# Substitutions in an antibody Fv designed against a plant WD40 protein

The target is the anaphase-promoting complex subunit 4 WD40 domain-containing protein from Mesangiospermae.

Target sequence, possibly a single domain: MEGIRYYEKGALALSGMPDAQSKPVLLCSLNDNTVRLYDLPSFSDRGRIFSKQEIRAIQAGPGGLFFTGDGTGELKVWQWVIDGSQTK

Starting Fv, numbered sequentially along each chain: VH: EVQLQQSGADLVKPGASVKLSCTASGFTLTSHYIHWVKQRPEQGLEWIGRIFPDDGDTKYDPKFQGKATITTDTSSNTAYLQLSSLTSEDTAVYYCASSNQFMPYVLIYWGQGTSVTVSS VL: DIQMTQSPASLSASVGETVTITCRASGNIDYYVAWYQQKQGKSPQLLVYSASRLMDGVPSRFSGSGSGTQYSLKINSLQPEDFGSYYCQHDESDILTFGGGTKLEIK

Here is the predicted structure of the unmutated complex.
Amino acid sequence: MEGIRYYEKGALALSGMPDAQSKPVLLCSLNDNTVRLYDLPSFSDRGRIFSKQEIRAIQAGPGGLFFTGDGTGELKVWQWVIDGSQTK
Amino acid sequence: EVQLQQSGADLVKPGASVKLSCTASGFTLTSHYIHWVKQRPEQGLEWIGRIFPDDGDTKYDPKFQGKATITTDTSSNTAYLQLSSLTSEDTAVYYCASSNQFMPYVLIYWGQGTSVTVSS
Amino acid sequence: DIQMTQSPASLSASVGETVTITCRASGNIDYYVAWYQQKQGKSPQLLVYSASRLMDGVPSRFSGSGSGTQYSLKINSLQPEDFGSYYCQHDESDILTFGGGTKLEIK
Repeated sequence: MEGIRYYEKGALALSGMPDAQSKPVLLCSLNDNTVRLYDLPSFSDRGRIFSKQEIRAIQAGPGGLFFTGDGTGELKVWQWVIDGSQTK
Repeated sequence: EVQLQQSGADLVKPGASVKLSCTASGFTLTSHYIHWVKQRPEQGLEWIGRIFPDDGDTKYDPKFQGKATITTDTSSNTAYLQLSSLTSEDTAVYYCASSNQFMPYVLIYWGQGTSVTVSS
Repeated sequence: DIQMTQSPASLSASVGETVTITCRASGNIDYYVAWYQQKQGKSPQLLVYSASRLMDGVPSRFSGSGSGTQYSLKINSLQPEDFGSYYCQHDESDILTFGGGTKLEIK
């Protein structure tokens, strides 16, 4: 076991995938209309995606893409980005 | 290199409207939020609102609801801030800033600011 | 609504000193706190995000910390280029709030 977090809001979907620099990231959607991002293996907070509805599915795609689906039928395609917020 | 280039200074009369621009280079707007921030002379920073250009979603601080309108033109990689019914309280420097879609309220890149002066 | 109270409003210090700037929330917040530096006549620049993560290129003499209702920015061994204004920032319910700012002046 490498880490634990408690979410009173409930976890809905989980997906592990590489970012644009091939670093492993965990995505966890919550019933508060967010997806939480964690660096792995440290399990440190990396960020959040805001959504209007609960994200019910998260899937890695090719070429640095990933997908989210919500309960209204909206499918979104996301692209991992590189910017100055990360260090080696 | 990532840059946010803002439009030039404006001198406007009370009651008029102004539209400020913020053009991004080095990234496309669809993976970023664009925020607008007001700073009155010798005062602190005030967040006005933001847009997610990918889907056009906007949020505003309640103080700016009805005053400010944020739009984008993704074909020109440009965001806009329109301020209506200008008063002397709107005299300020206005910054655009960007955040990536995974850190929506972490303002990584900032424009140079646009000075707006409202004079009667 | 969560209010962010930043203190002190102004601070005089000498090169080489260590200073701490504090931002207090009116209720518990998560660690989604950022710190910005603004030098006179310039745009703000991000220093710290997620309470304690340094932006690329920010000197290690800067550090952020905190939890719950209180968050701090510490600057060890002040340098001449560190004088200016500092702002904390938090977001809650899709609204971004800045602290009132701290003007750090050379003594």

All structures and outcomes here are computational predictions of the interface, not measurements.

1. VL R53→Y/M55→T is predicted to be deleterious relative to the starting design. In CDR-L2, R53 forms a salt bridge with target D39 and a hydrogen bond to the target D45 backbone, while VL M55 rests against target G84 and S85. The variant cannot be placed reliably on the target. Losing the charge pair or the methionine's reach could be responsible.

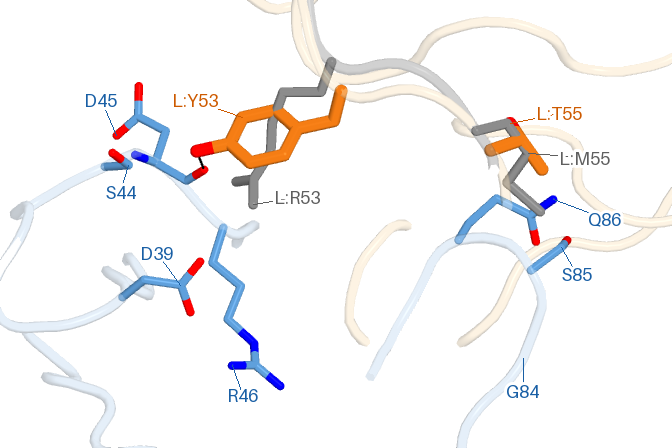
VL R53→Y/M55→T, with old side chains in gray, new ones in orange, and target residues including D39, D45, G84 and S85 in blue. Each close-up shows one of several predicted models, with close polar atoms joined by dashes; the discussion ignores those that don't recur across predictions.

2. VH Y33→R ranks worse than the starting design. This CDR-H1 tyrosine only grazes target F50, yet with arginine the binding mode becomes uncertain. So faint a contact explains little, though a charged group may be poorly suited to this aromatic part of the target.

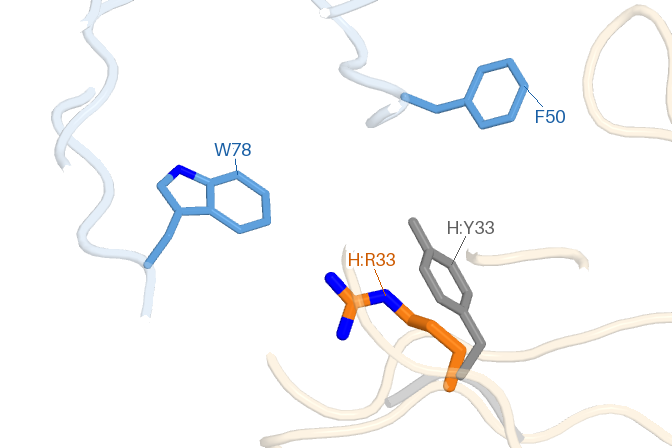
VH Y33→R beside target F50 and W78.

3. With VL Y32→R, predicted binding is reduced. The CDR-L1 tyrosine hydrogen-bonds to target R36 and D45 and lies against target D45 and R48. No dependable complex emerges for the variant. Arginine could in principle pair with the aspartate, but it removes the ring and probably meets repulsion from the neighbouring target arginines.

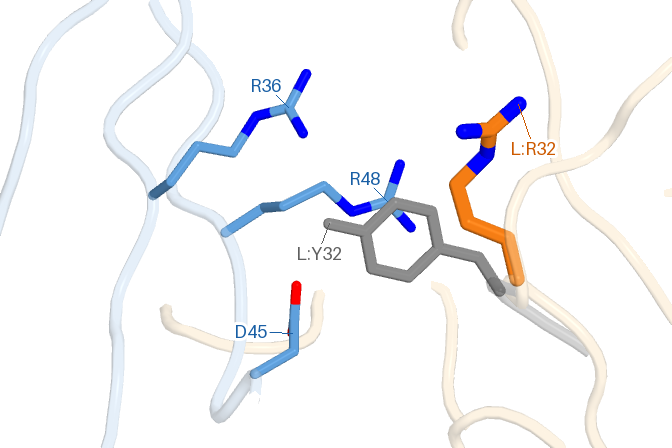
VL Y32→R overlaid on the earlier design's pose, with target R36, D45 and R48.

4. VL R53→Y/D56→W is a predicted loss. It again removes the arginine that pairs with target D39, along with a CDR-L2 aspartate that contacts target G84 and hydrogen-bonds to the target T87 backbone. The new contacts are too uncertain to read. VL R53→Y is the common suspect with trial 1, but neither trial isolates it.

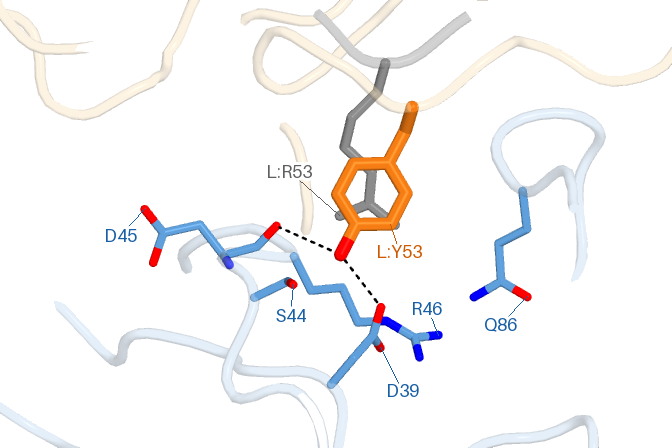
VL R53→Y near target D39, D45 and R46.

5. VH D55→E/VL D56→Y is predicted to be neutral. In CDR-H2, the longer glutamate turns a marginal contact with target K76 into a salt bridge, whereas the VL tyrosine loses the bond to the target T87 backbone. Elsewhere, VL D30 pairs with target R36, and hydrogen bonds from VH Q101, VL Y32 and VL Y49 disappear. These changes may cancel, and neither substitution is kept.

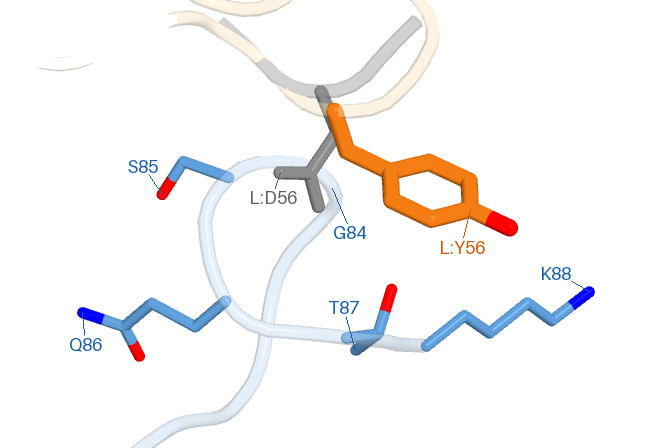
VL D56→Y alongside target residues G84 to K88.

6. VH Q101→D/VL R53→D ranks worse. In CDR-H3, Q101 leans on target W78 and hydrogen-bonds to the target Q79 backbone. The variant has no well-defined placement, and either substitution could be at fault: aspartate offers the tryptophan less surface, and at VL 53 it puts a negative charge where arginine pairs with target D39.

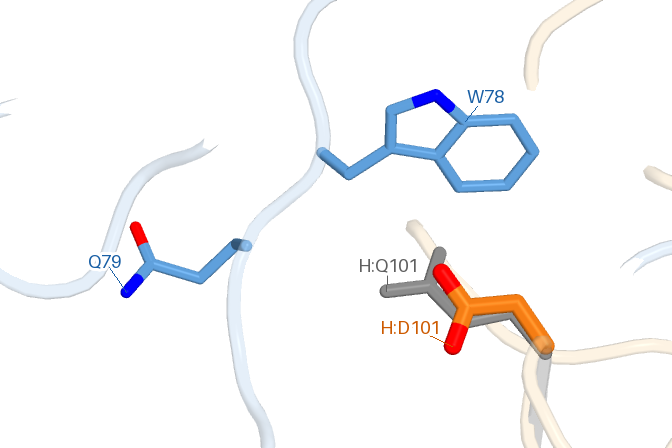
VH Q101→D superimposed on the earlier design's pose, with target W78 and Q79.

7. VH Q101→L/VL S93→N is predicted to be deleterious. Leucine might cover target W78 but lacks the glutamine's polar amide, while S93 in CDR-L3 has no persistent target contact to lose. That points tentatively to the VH substitution, although the modelled complex is too uncertain to confirm it.

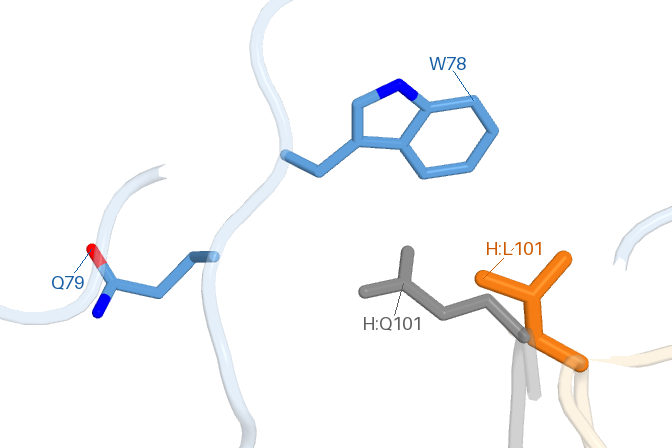
VH Q101→L next to target W78 and Q79.

8. VL Y49→Q leaves predicted binding essentially unchanged. The framework tyrosine sits against target S85 and hydrogen-bonds to its backbone, whereas glutamine makes no lasting contact. VH N100 and VL Y32 also lose hydrogen bonds, while VL D30 gains a salt bridge to target R36. The tyrosine's contacts appear dispensable or compensated, and the starting design remains the running best.

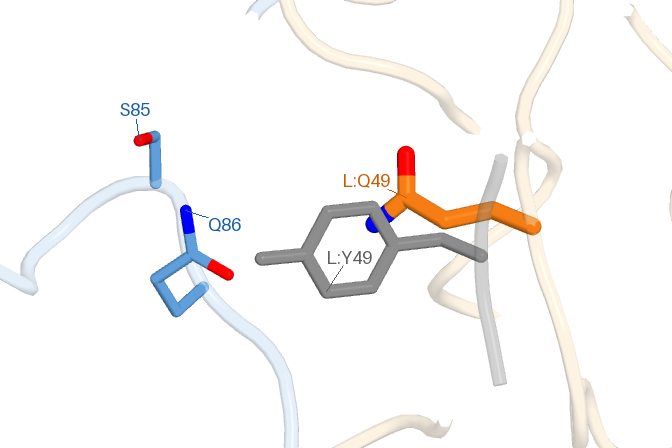
VL Y49→Q with target S85 and Q86.

9. VL Y32→W ranks about the same and is not kept. Tryptophan gives up the tyrosine's hydrogen bonds to target R36 and D45 but lies against target G47 and R48. Read alongside trial 3, this suggests that an uncharged aromatic surface matters more here than the hydroxyl.

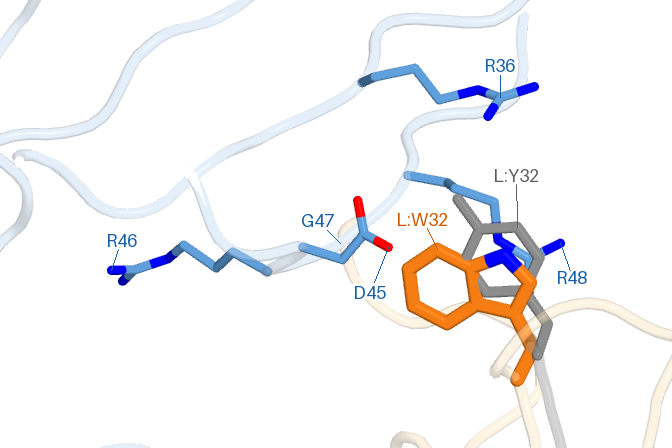
VL Y32→W among target R36, D45, G47 and R48.

10. VL Y31→R/D94→Q is a large predicted gain. In CDR-L1, Y31 hydrogen-bonds to target D45, whereas R31 finds no stable partner. In CDR-L3, D94 only brushes target F50, but glutamine settles against it. VH Y33 also closes on target F50, VH P104 meets target R48, and VL D30 pairs with target R36. Losses include the VH D57 salt bridge to target K52 and the VH Q101 bond to target Q79. A longer, neutral side chain plausibly suits the phenylalanine better than a carboxylate, but the credit cannot be divided. Both substitutions enter the running best.

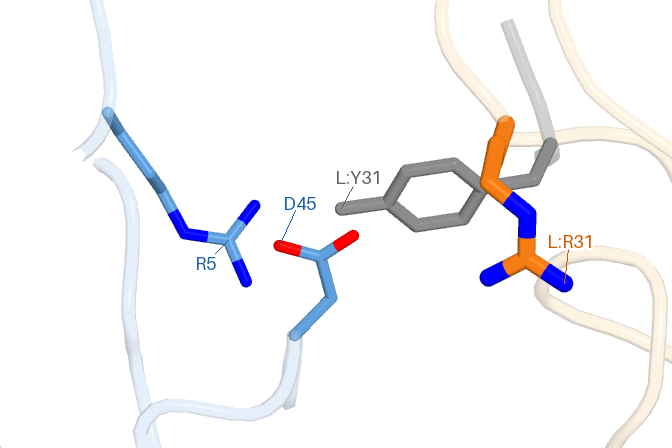
VL Y31→R with target R5 and D45.

11. VH R50→Y/M103→V is predicted to be neutral against the new running best and is set aside. In CDR-H2, the tyrosine loses the arginine's faint contact with target F50. In CDR-H3, valine skims target R46 to R48 much as methionine does, though VH P104 loses contact with target R48. Both substituted positions appear peripheral.

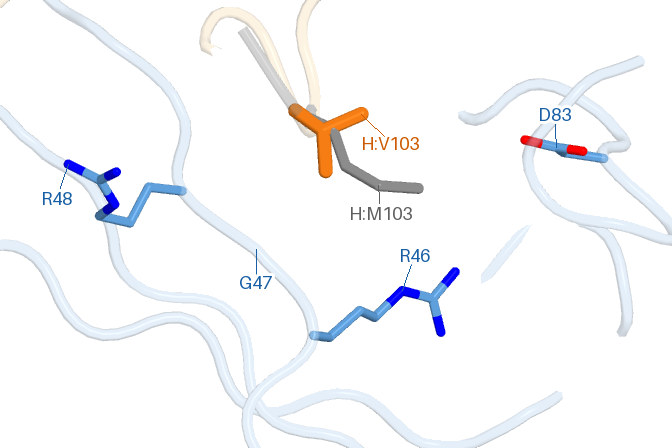
VH M103→V near target R46, G47 and R48.

12. With VH D57→K/VL D91→A, predicted binding is greatly reduced. Alanine removes the CDR-L3 salt bridge to target R48, and lysine puts a positive charge where VH D57 contacts target K52. No reliable binding mode is found. Both substitutions take acids away from basic target residues, a likely explanation, although their separate costs are unknown.

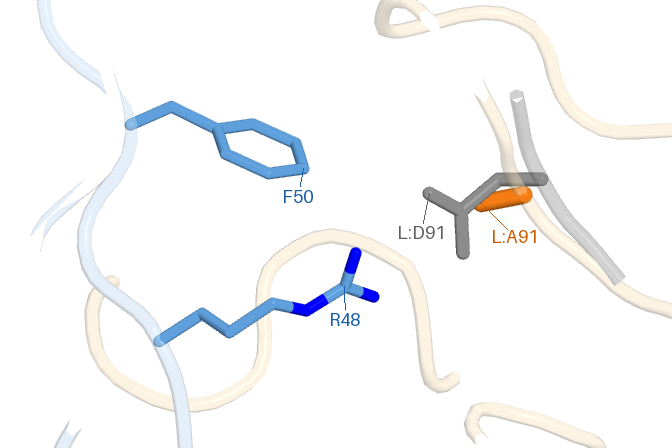
VL D91→A overlaid on the earlier design's pose, with target R48 and F50.

13. VH Y105→T ranks far better and joins the running best. The CDR-H3 tyrosine lies against target F50, and threonine keeps that contact while adding a hydrogen bond to target R48. VH D55 now rests on target K76, VH M103 meets target Q86, and VL Y32 hydrogen-bonds to target D45. The predicted gain belongs to this substitution alone, perhaps because the smaller side chain both supplies a well-placed hydroxyl and lets the surrounding loops seat more closely.

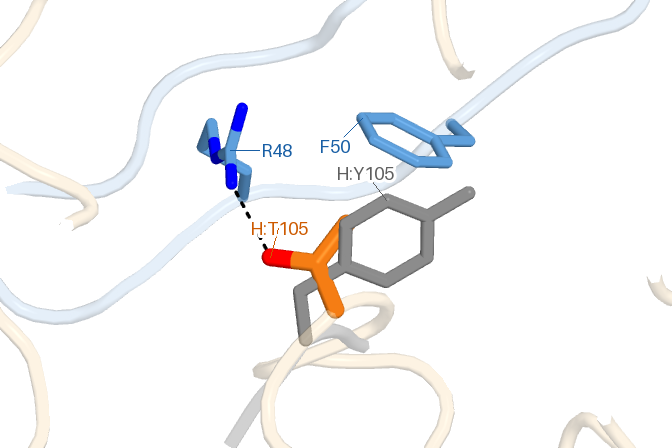
VH Y105→T beside target R48 and F50.

14. VH Y33→D/Q101→R is a predicted loss. Aspartate gives up the tyrosine's contact with target F50, although VH F52 now reaches that ring. Arginine still lies on target W78 but brings its positive charge close to target K76, and the packing gained by VH D55 and M103 in trial 13 disappears. Lost aromatic contact and charge repulsion may both contribute.

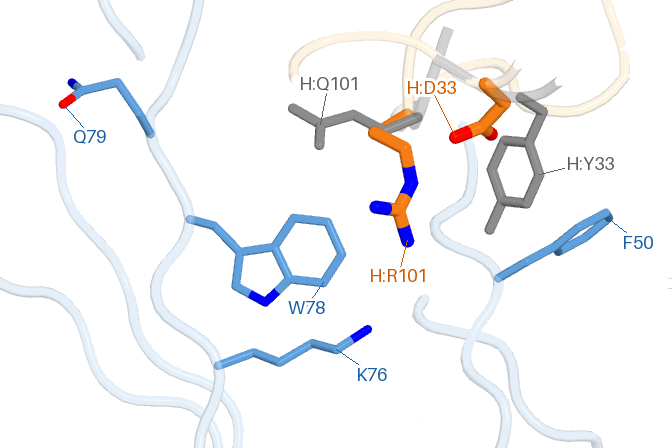
VH Y33→D/Q101→R with target F50, K76, W78 and Q79.

15. VH P104→L is predicted to be deleterious. Leucine contacts target F50 as proline does, but the Fv shifts on the target. VH H32 and N100 gain hydrogen bonds to target D83, and VL R31 pairs with target D45, while VH Y33 leaves target F50 and VH D55 loses its packing and salt bridge with target K76. Proline may therefore hold CDR-H3 in a shape that supports the more useful contacts.

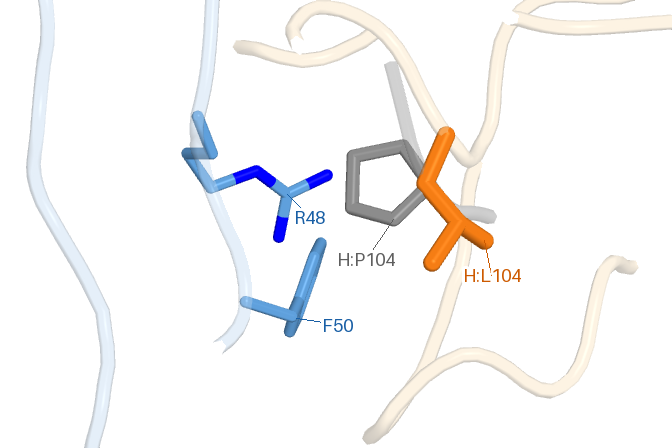
VH P104→L next to target R48 and F50.

16. Predicted binding is about unchanged by VL M55→A, which is not carried forward. In the running best the methionine touches target T87, and alanine loses that contact. VH D55 packing against target K76 also goes, but VH D54 pairs with that lysine and VL R53 hydrogen-bonds to target Q86. The methionine's contribution seems small or readily replaced.

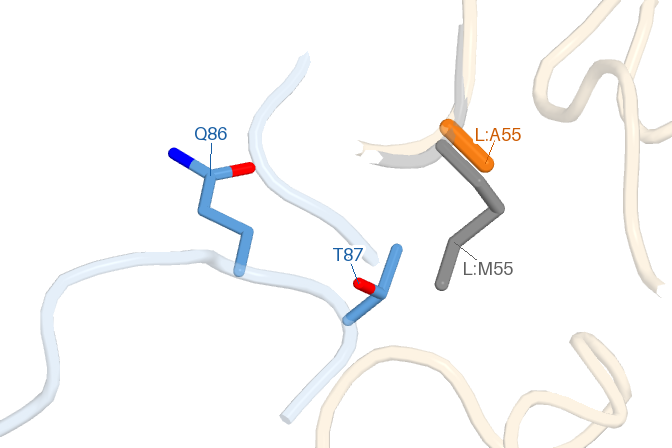
VL M55→A near target Q86 and T87.

17. VH I108→H ranks about level with the running best, which stays as it is. The CDR-H3 isoleucine rests against target Q86, while histidine makes no consistent contact. As in trials 8 and 16, a contact with the target's C-terminal loop appears to be given up at little cost.

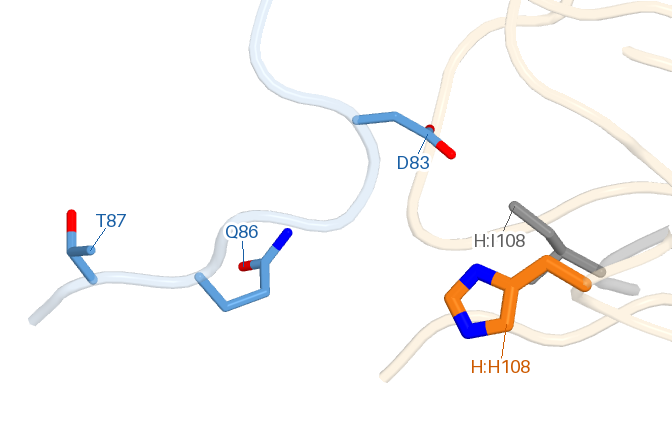
VH I108→H with target D83, Q86 and T87.

The overall best design carries VH Y105→T and VL Y31→R/D94→Q. It ranks far better than the start, and its interface is predicted with confidence.

Final sequence: VH: EVQLQQSGADLVKPGASVKLSCTASGFTLTSHYIHWVKQRPEQGLEWIGRIFPDDGDTKYDPKFQGKATITTDTSSNTAYLQLSSLTSEDTAVYYCASSNQFMPTVLIYWGQGTSVTVSS VL: DIQMTQSPASLSASVGETVTITCRASGNIDRYVAWYQQKQGKSPQLLVYSASRLMDGVPSRFSGSGSGTQYSLKINSLQPEDFGSYYCQHDESQILTFGGGTKLEIK

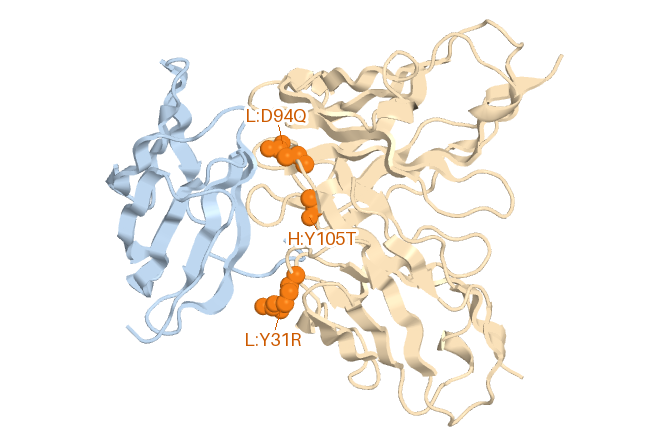
The whole final complex, with the target in pale blue, the Fv in pale orange, and VH Y105→T and VL Y31→R/D94→Q as orange spheres.

The predictions favor a binder centred on the target strand from R48 to F50. VH F102 makes a backbone hydrogen bond with target R48 and sets its ring against target L37, I49, F66 and V81, so it looks like a hydrophobic anchor, although no trial tests it. Target F50 is surrounded by uncharged side chains: an aromatic at VH 33, proline at VH 104, threonine at VH 105 and glutamine at VL 94, which also hydrogen-bonds to the backbone of target N33 and S51. The clearest preferences are for the small hydroxyl-bearing residue at VH 105 and the rigid proline before it.

Around this centre, the favored design meets the target's basic residues with acids: VL D91 with target R48, VL D30 with target R36, VH D55 with target K76, and VH D57 beside target K52. It also keeps an aromatic at VL 32, glutamine at VH 101 against target W78, and arginine at VL 53 by the target D45 backbone, though the last two preferences rest on paired substitutions. Individual contacts with target G84 to T87 appear more forgiving. The predictions argue against arginine at VL 32, charged residues at VH 33 and leucine at VH 104, and, with less certainty about each separate substitution, against removing the acid at VL 91 or placing positive charge beside target K52 or K76.